# Fitting a helical minibinder to the surface of ribonuclease VapC

The binder covered a mostly helical surface of the Actinomycetes ribonuclease VapC, where hydrophobic side chains lay among charged residues and exposed loop backbone.

Target sequence: MIILDTNVVSEVLKPQPDARVVAWMESLTADVAITAVTLAELLAGLRRLPNDKRKTDLAAAVETAIRPYRDTRAIIAFDVLAAPRYAEILAARERGGLPISTGDAQIAAICRAHDATCATRNVKDFVHTGIALIDPWTGEAQSPTV

Starting binder, 84 residues: MEEKKRELLEKFDKRMEELEKAVKEGASNETLIEKEDAVMEVFEELLDFRDDEEVKEAFKRIQKLFFRVAIYQGKELAKEGISF

The two are predicted to dock like this:
């Protein structure tokens, strides 16, 4: 299973998305999911826009992109399965002097709970979280590190 | 294999083809939304068969097609000076 980080989903919604990311998305044969954290970030981003036609049109594009995930139950919540992994990740990163954001720690915890690979542009933000990583912009994969 | 599942998959395939054609022909956002709704109507009935491998493959197909539609919508916004 591959879980898309917010920056991958956001890239697809840009007026001119990177062709490498688009091609990577089209090539996928694995099960694909997003997290409720990513959904929350997308919706929060929309609410920060001025209330005009641009926001309305962009909200329609966001809805089109996420609708299949919502309706197939492929939006994975941060829940009791992820909570122990979150605590472990947060503590290890703080001890290592590499603090991790709450959102990234939650996404990483969800990925660990589901044995999922995280697709992200910001591979460095997820080092030492114990998850496999893919950068869709380069096609490079990283094995899990602790 | 249930006859209802087969009928729904055939209906789903046809509506997916109609949406894909509409995107390739540069249809209006209003037309695209109508075609999306038609796909999702059949898809909701397919959820009763969510553990079936053919239905799981249909789920992957809808994810990819809807991303393609969203990319197209973003390009039309850029032509009008609207961006994300």
């Amino acid at each position: 299973m591959i879980i898309l980080d917010t920056n991958v989903v956001s890239e697809v919604l840009k007026p001119q998305p990177d062709a490498r990311v688009v091609a990577w998305m089209e090539s996928l044969t694995a099960d694909v999911a997003i997290t409720a954290v990513t959904l929350a970030e997308l919706l929060a981003g929309l609410r920060r826009l001025p209330n005009d036609k641009r926001k309305t049109d962009l909200a329609a594009a966001v809805e089109t992109a996420i609708r299949p995930y919502r309706d197939t139950r492929a939006i994975i919540a941060f829940d009791v399965l992820a909570a122990p992994r979150y605590a472990e990740i947060l503590a290890a990163r703080e001890r290592g002097g590499l603090p991790i954001s709450t959102g990234d720690a939650q996404i990483a915890a969800i990925c660990r709970a589901h044995d999922a690979t995280c697709a992200t542009r910001n591979v460095k933000d997820f080092v030492h979280t114990g998850i496999a990583l893919i950068d869709p912009w380069t096609g490079e994969a990283q094995s899990p590190t602790v | 294999m249930e006859e209802k599942k087969r009928e729904l998959l055939e209906k789903f395939d046809k509506r997916m083809e109609e949406l894909e054609k509409a995107v390739k022909e540069g249809a209006s956002n209003e037309t695209l939304i109508e075609k999306e709704d038609a796909v999702m109507e059949v898809f909701e009935e397919l959820l009763d068969f969510r553990d079936d491998e053919e239905v799981k493959e249909a789920f992957k197909r809808i994810q990819k097609l809807f991303f393609r539609v969203a990319i197209y919508q973003g390009k039309e916004l850029a032509k009008e000076g609207i961006s994300f």

Binder helix 3 ran across target V12, M25, A65 and P68, while helix 2 lay by target T64, R67 and D71. All structures and outcomes here were computed, and none was measured. Each mutant was made from the best design so far, the template, and compared with it.

## 1. K60Y/R68N

With K60Y/R68N applied, predicted binding was reduced. Both helix 3 residues had formed salt bridges, K60 with target D31 and R68 with target E26. Tyrosine kept the hydrogen bond to the target's T29 backbone, but neither replacement carried a charge, which probably explained the loss.

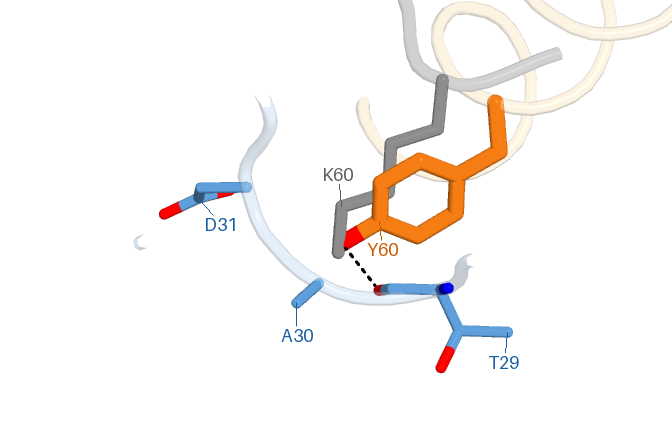
K60Y beside target T29, A30 and D31, with the old side chain gray, the new one orange and target residues blue. Here and below, any dashes link polar atoms that lie close in one sampled model; the text follows the consensus of the predictions, so the two can differ.

## 2. F43Y/A70H/F84I

In the F43Y/A70H/F84I mutant, the modelled interaction was greatly weakened, and no reliable pose emerged. Binder A70 had sat against target A65, where histidine may not have fitted. The replacements also altered phenylalanines that had touched target T72 and L13, so the cause was not isolated.

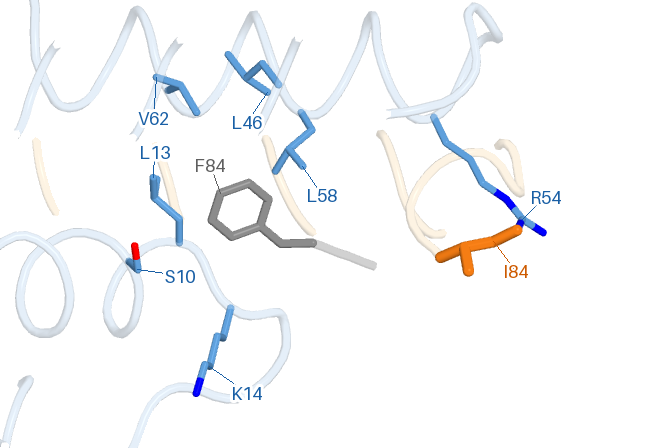
F84I laid onto the earlier design's pose, near target L13, L46, L58 and V62.

## 3. F59Y/I62L

F59Y/I62L won on predicted affinity and became the template. In helix 3, Y59 still lay against target T72 and added hydrogen bonds to it and to the P68 backbone, while L62 preserved the contact with target P68. The new hydroxyl was a plausible contributor, though neither replacement was tested alone.

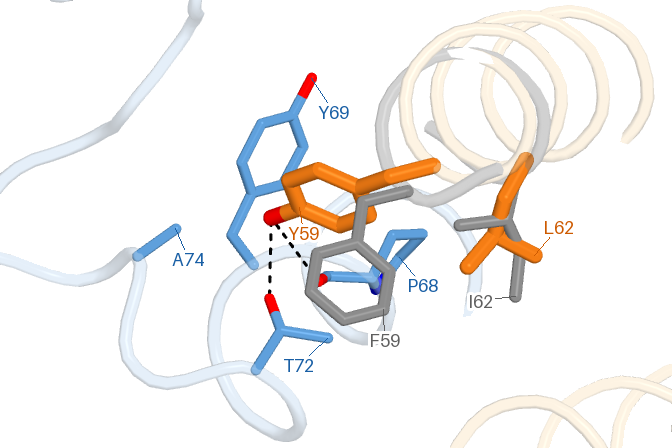
F59Y/I62L with target P68, Y69, T72 and A74.

## 4. F43A/E44K/F84L

F43A/E44K/F84L brought a computed gain in binding, and all three were carried forward. On helix 2, E44 had sat near the like charge of target D71, and lysine made a salt bridge there instead. That may have outweighed the losses: A43 and L84 had no stable target contact, and binder Y59 gave up its hydrogen bonds.

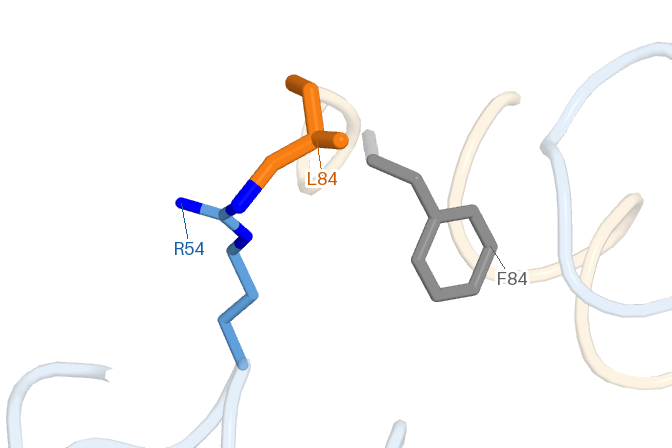
F84L near target R54, with the old binder laid onto the new pose.

## 5. E36P/L62Y

E36P/L62Y was predicted to engage the target far less strongly than the template did. Proline removed a hydrogen bond to target T64 and a salt bridge to R67, and could have distorted helix 2. Y62 gained a hydrogen bond to target D71, although its ring may have been too bulky beside P68.

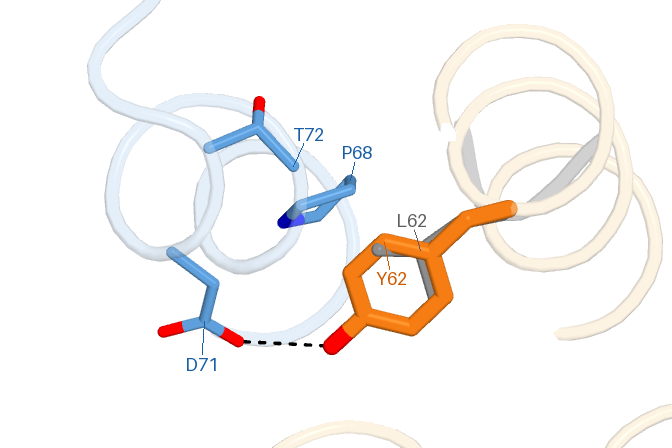
L62Y with target P68, D71 and T72.

## 6. Q63A/A70L/I71F

My read on Q63A/A70L/I71F was a large predicted loss, with no trustworthy pose. Alanine could not reproduce the hydrogen bond from Q63 to the target's V32 backbone. The other replacements enlarged helix 3 side chains already touching target A65 and V12, so crowding was also plausible.

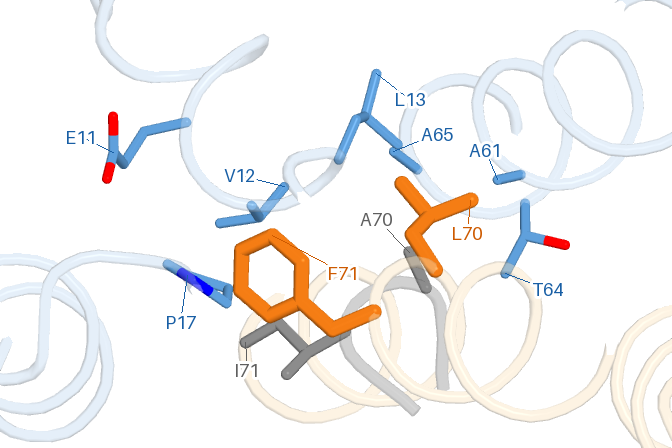
A70L/I71F laid onto the earlier design's pose, near target V12, P17, T64 and A65.

## 7. F67L/I82L

With F67L/I82L, predicted binding was maintained, and the template stayed. L67 retained target V12 and M25 while losing L4, A65 and Y69, suggesting that an aromatic ring was dispensable here. In the binder's tail, L82 lost touch with target R54.

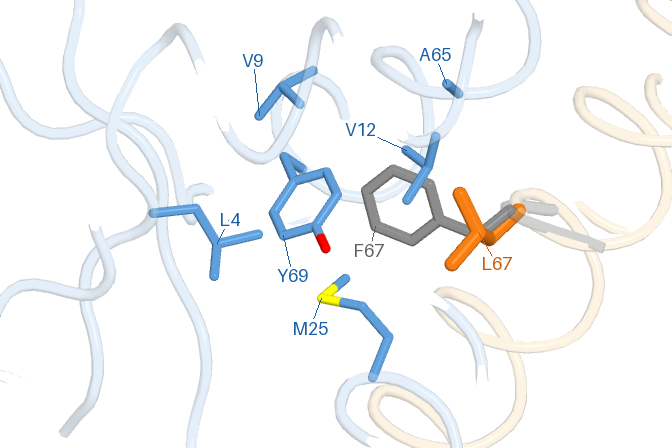
F67L among target L4, V12, M25, A65 and Y69.

## 8. E36K/L84Y

In E36K/L84Y, the modelled interaction was preserved, and neither replacement was adopted. K36 lost the salt bridge to target R67 but still hydrogen-bonded to T64, so the negative charge seemed inessential. Y84 settled against target P15 without a net benefit.

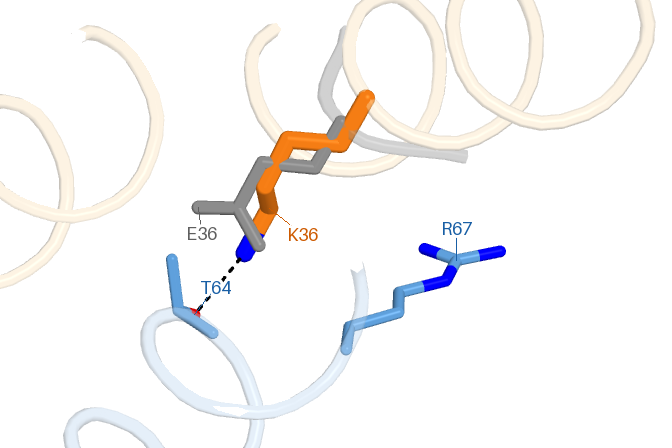
E36K with target T64 and R67.

## 9. F66Y/L84P

Against the template, F66Y/L84P lost on predicted affinity. Y66 stayed on target T64 and P68 but left R67, which also lost its salt bridge to binder E36. The hydroxyl may have disturbed that arrangement, though P84, itself without a lasting contact, could have reshaped the tail.

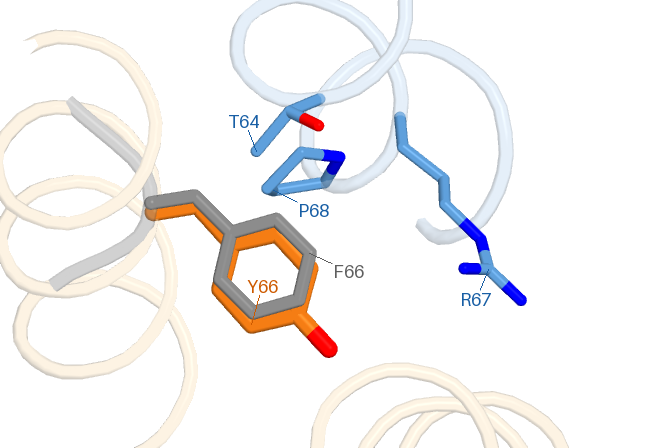
F66Y with target T64, R67 and P68.

## 10. L62F/L84V

L62F/L84V produced a large computed loss in binding. F62 still touched target P68 and V84 reached L58, so their own contacts did not explain it. Nearby, binder M40, L47 and F66 each lost a contact, perhaps because the larger ring displaced its neighbours.

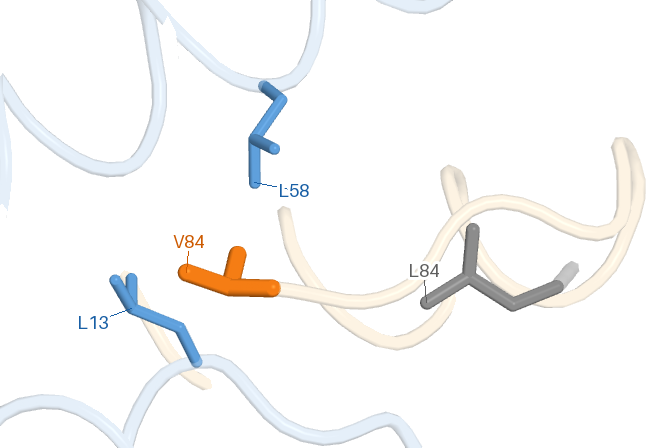
L84V near target L13 and L58, with the old binder laid onto the new pose.

## 11. Y59M/Q63F/R68Y

Y59M/Q63F/R68Y was expected to bind far less strongly than the template, and could not be placed with confidence. It removed the side chains that had hydrogen-bonded to target V32 and paired with E26, along with the ring on T72. Losing those polar anchors was a likely cause.

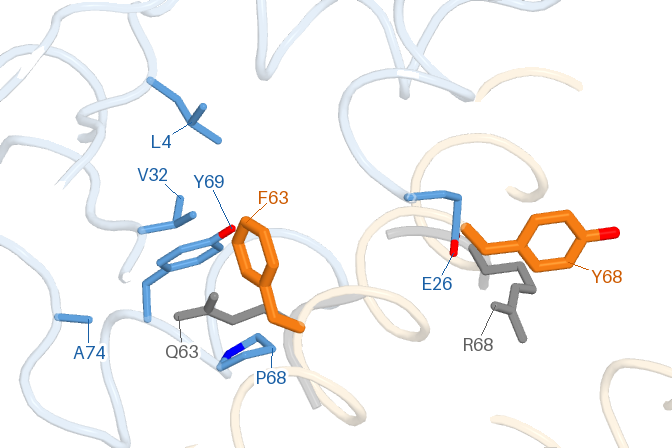
Q63F/R68Y laid onto the earlier design's pose, near target E26, V32 and Y69.

## 12. L47D/F66T

For L47D/F66T, the prediction was a steep drop in affinity and an uncertain pose. L47 had rested on target T72 and R73, and F66 had spanned T64, R67 and P68. A carboxylate and a short polar side chain were probably poor substitutes for that hydrophobic cover.

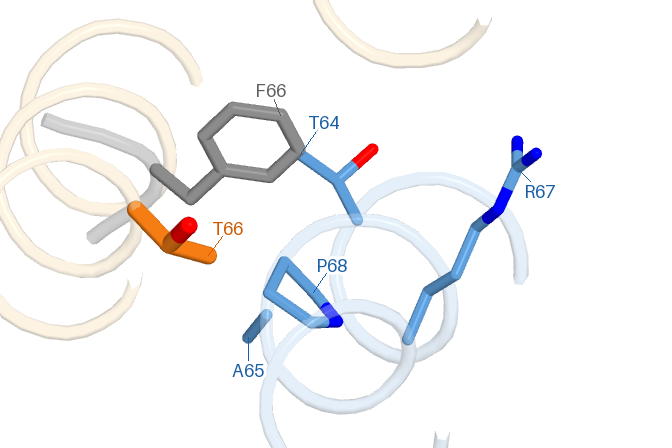
F66T with target T64, A65, R67 and P68.

## 13. L47W/L62F/G74E

With L47W/L62F/G74E, predicted binding fell sharply, leaving no dependable pose. Larger rings replaced the leucines facing target T72 and P68, and a charge arrived near nonpolar target L13 and P15. Any could have hurt, although L62F had already accompanied a large loss.

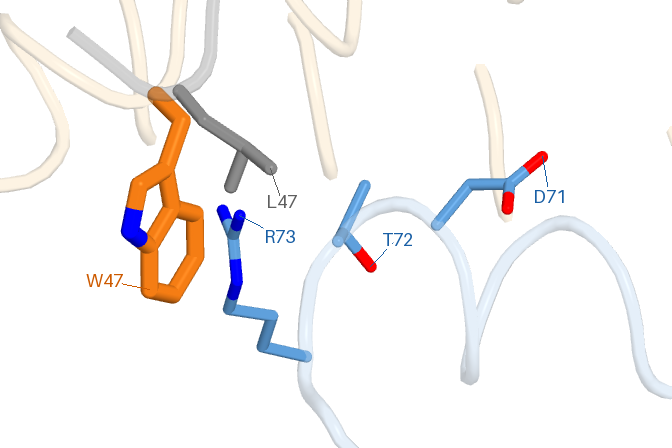
L47W with target D71, T72 and R73.

## 14. M40Q/V69Q

In M40Q/V69Q, the modelled interaction was much weaker. Q40 lost target P68, Q69 only grazed target T64, and binder E36 let go of both T64 and R67. Polar amides apparently served this target helix less well than the hydrophobic originals.

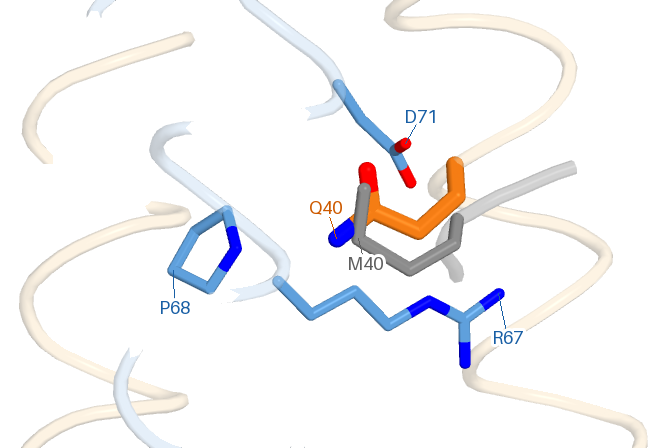
M40Q with target R67, P68 and D71.

## 15. I82H/L84W

I82H/L84W tied with the template on predicted affinity and was not kept. H82 gave up target R54, while W84 found target L13 and L58. Either the effects cancelled or the tail contributed little.

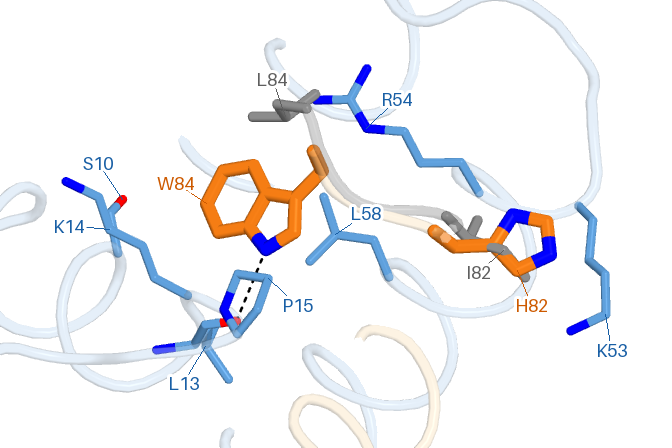
I82H/L84W near target L13, P15, R54 and L58.

## 16. Q63L/A70L

Q63L/A70L gave a large computed loss in binding, with no convincing pose. Leucine at 63 could not hydrogen-bond to the target's V32 backbone, and at 70 it probably crowded target T64 and A65. This echoed the sixth mutant without separating the two positions.

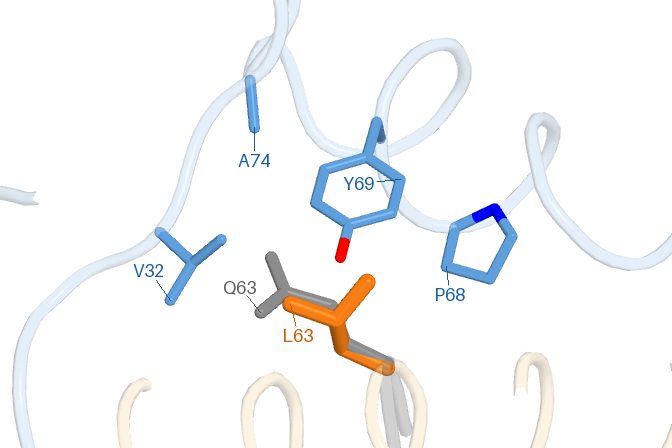
Q63L laid onto the earlier design's pose, near target V32, P68, Y69 and A74.

## 17. F67M/G74V

F67M/G74V was predicted to engage the target more strongly than the template, and both replacements were kept. G74 had scarcely reached the target, whereas valine nestled against L13, K14 and P15. M67 retained target V12 and M25 and added E26, giving up L4, A65 and Y69. Filling the gap at 74 probably helped, but its share was not isolated.

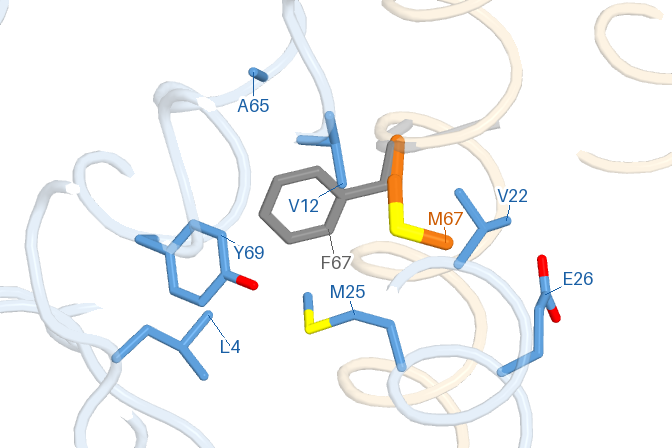
F67M among target L4, V12, M25, E26 and Y69.

## The best design and what this surface wants

The last mutant was the best overall, with predicted binding far better than the start's. It carried F43A/E44K/F59Y/I62L/F67M/G74V/F84L.

Final sequence: MEEKKRELLEKFDKRMEELEKAVKEGASNETLIEKEDAVMEVAKELLDFRDDEEVKEAYKRLQKLFMRVAIYQVKELAKEGISL

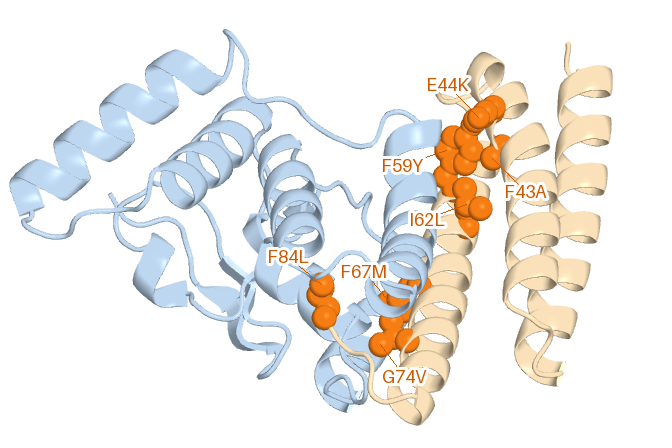
The final complex, target pale blue and binder pale orange, with side chains that differ from the start as orange spheres.

Because replacements always came in groups, the preferences at each position remained inferences. The predictions favored a closely fitted hydrophobic face on helix 3: L62 and F66 over target P68, V69 and a small A70 by target T64, methionine or another nonpolar residue at 67 and I71 against target V12, and V74 by target P15. Binder M40, L47 and Y59 extended that cover along target R67 to R73.

Around this face, they favored matched polar partners: Q63 for the target's V32 backbone, a hydrogen-bonding residue at 36 for target T64, and positive charges at 44, 60 and 68 for target D71, D31 and E26, respectively. Tail positions 82 and 84 seemed comparatively permissive. The predictions argued against aromatic rings at 62, bulk at 70, proline at 36, polar replacements in the hydrophobic face, and removing Q63 or the salt bridges to target E26 and D31.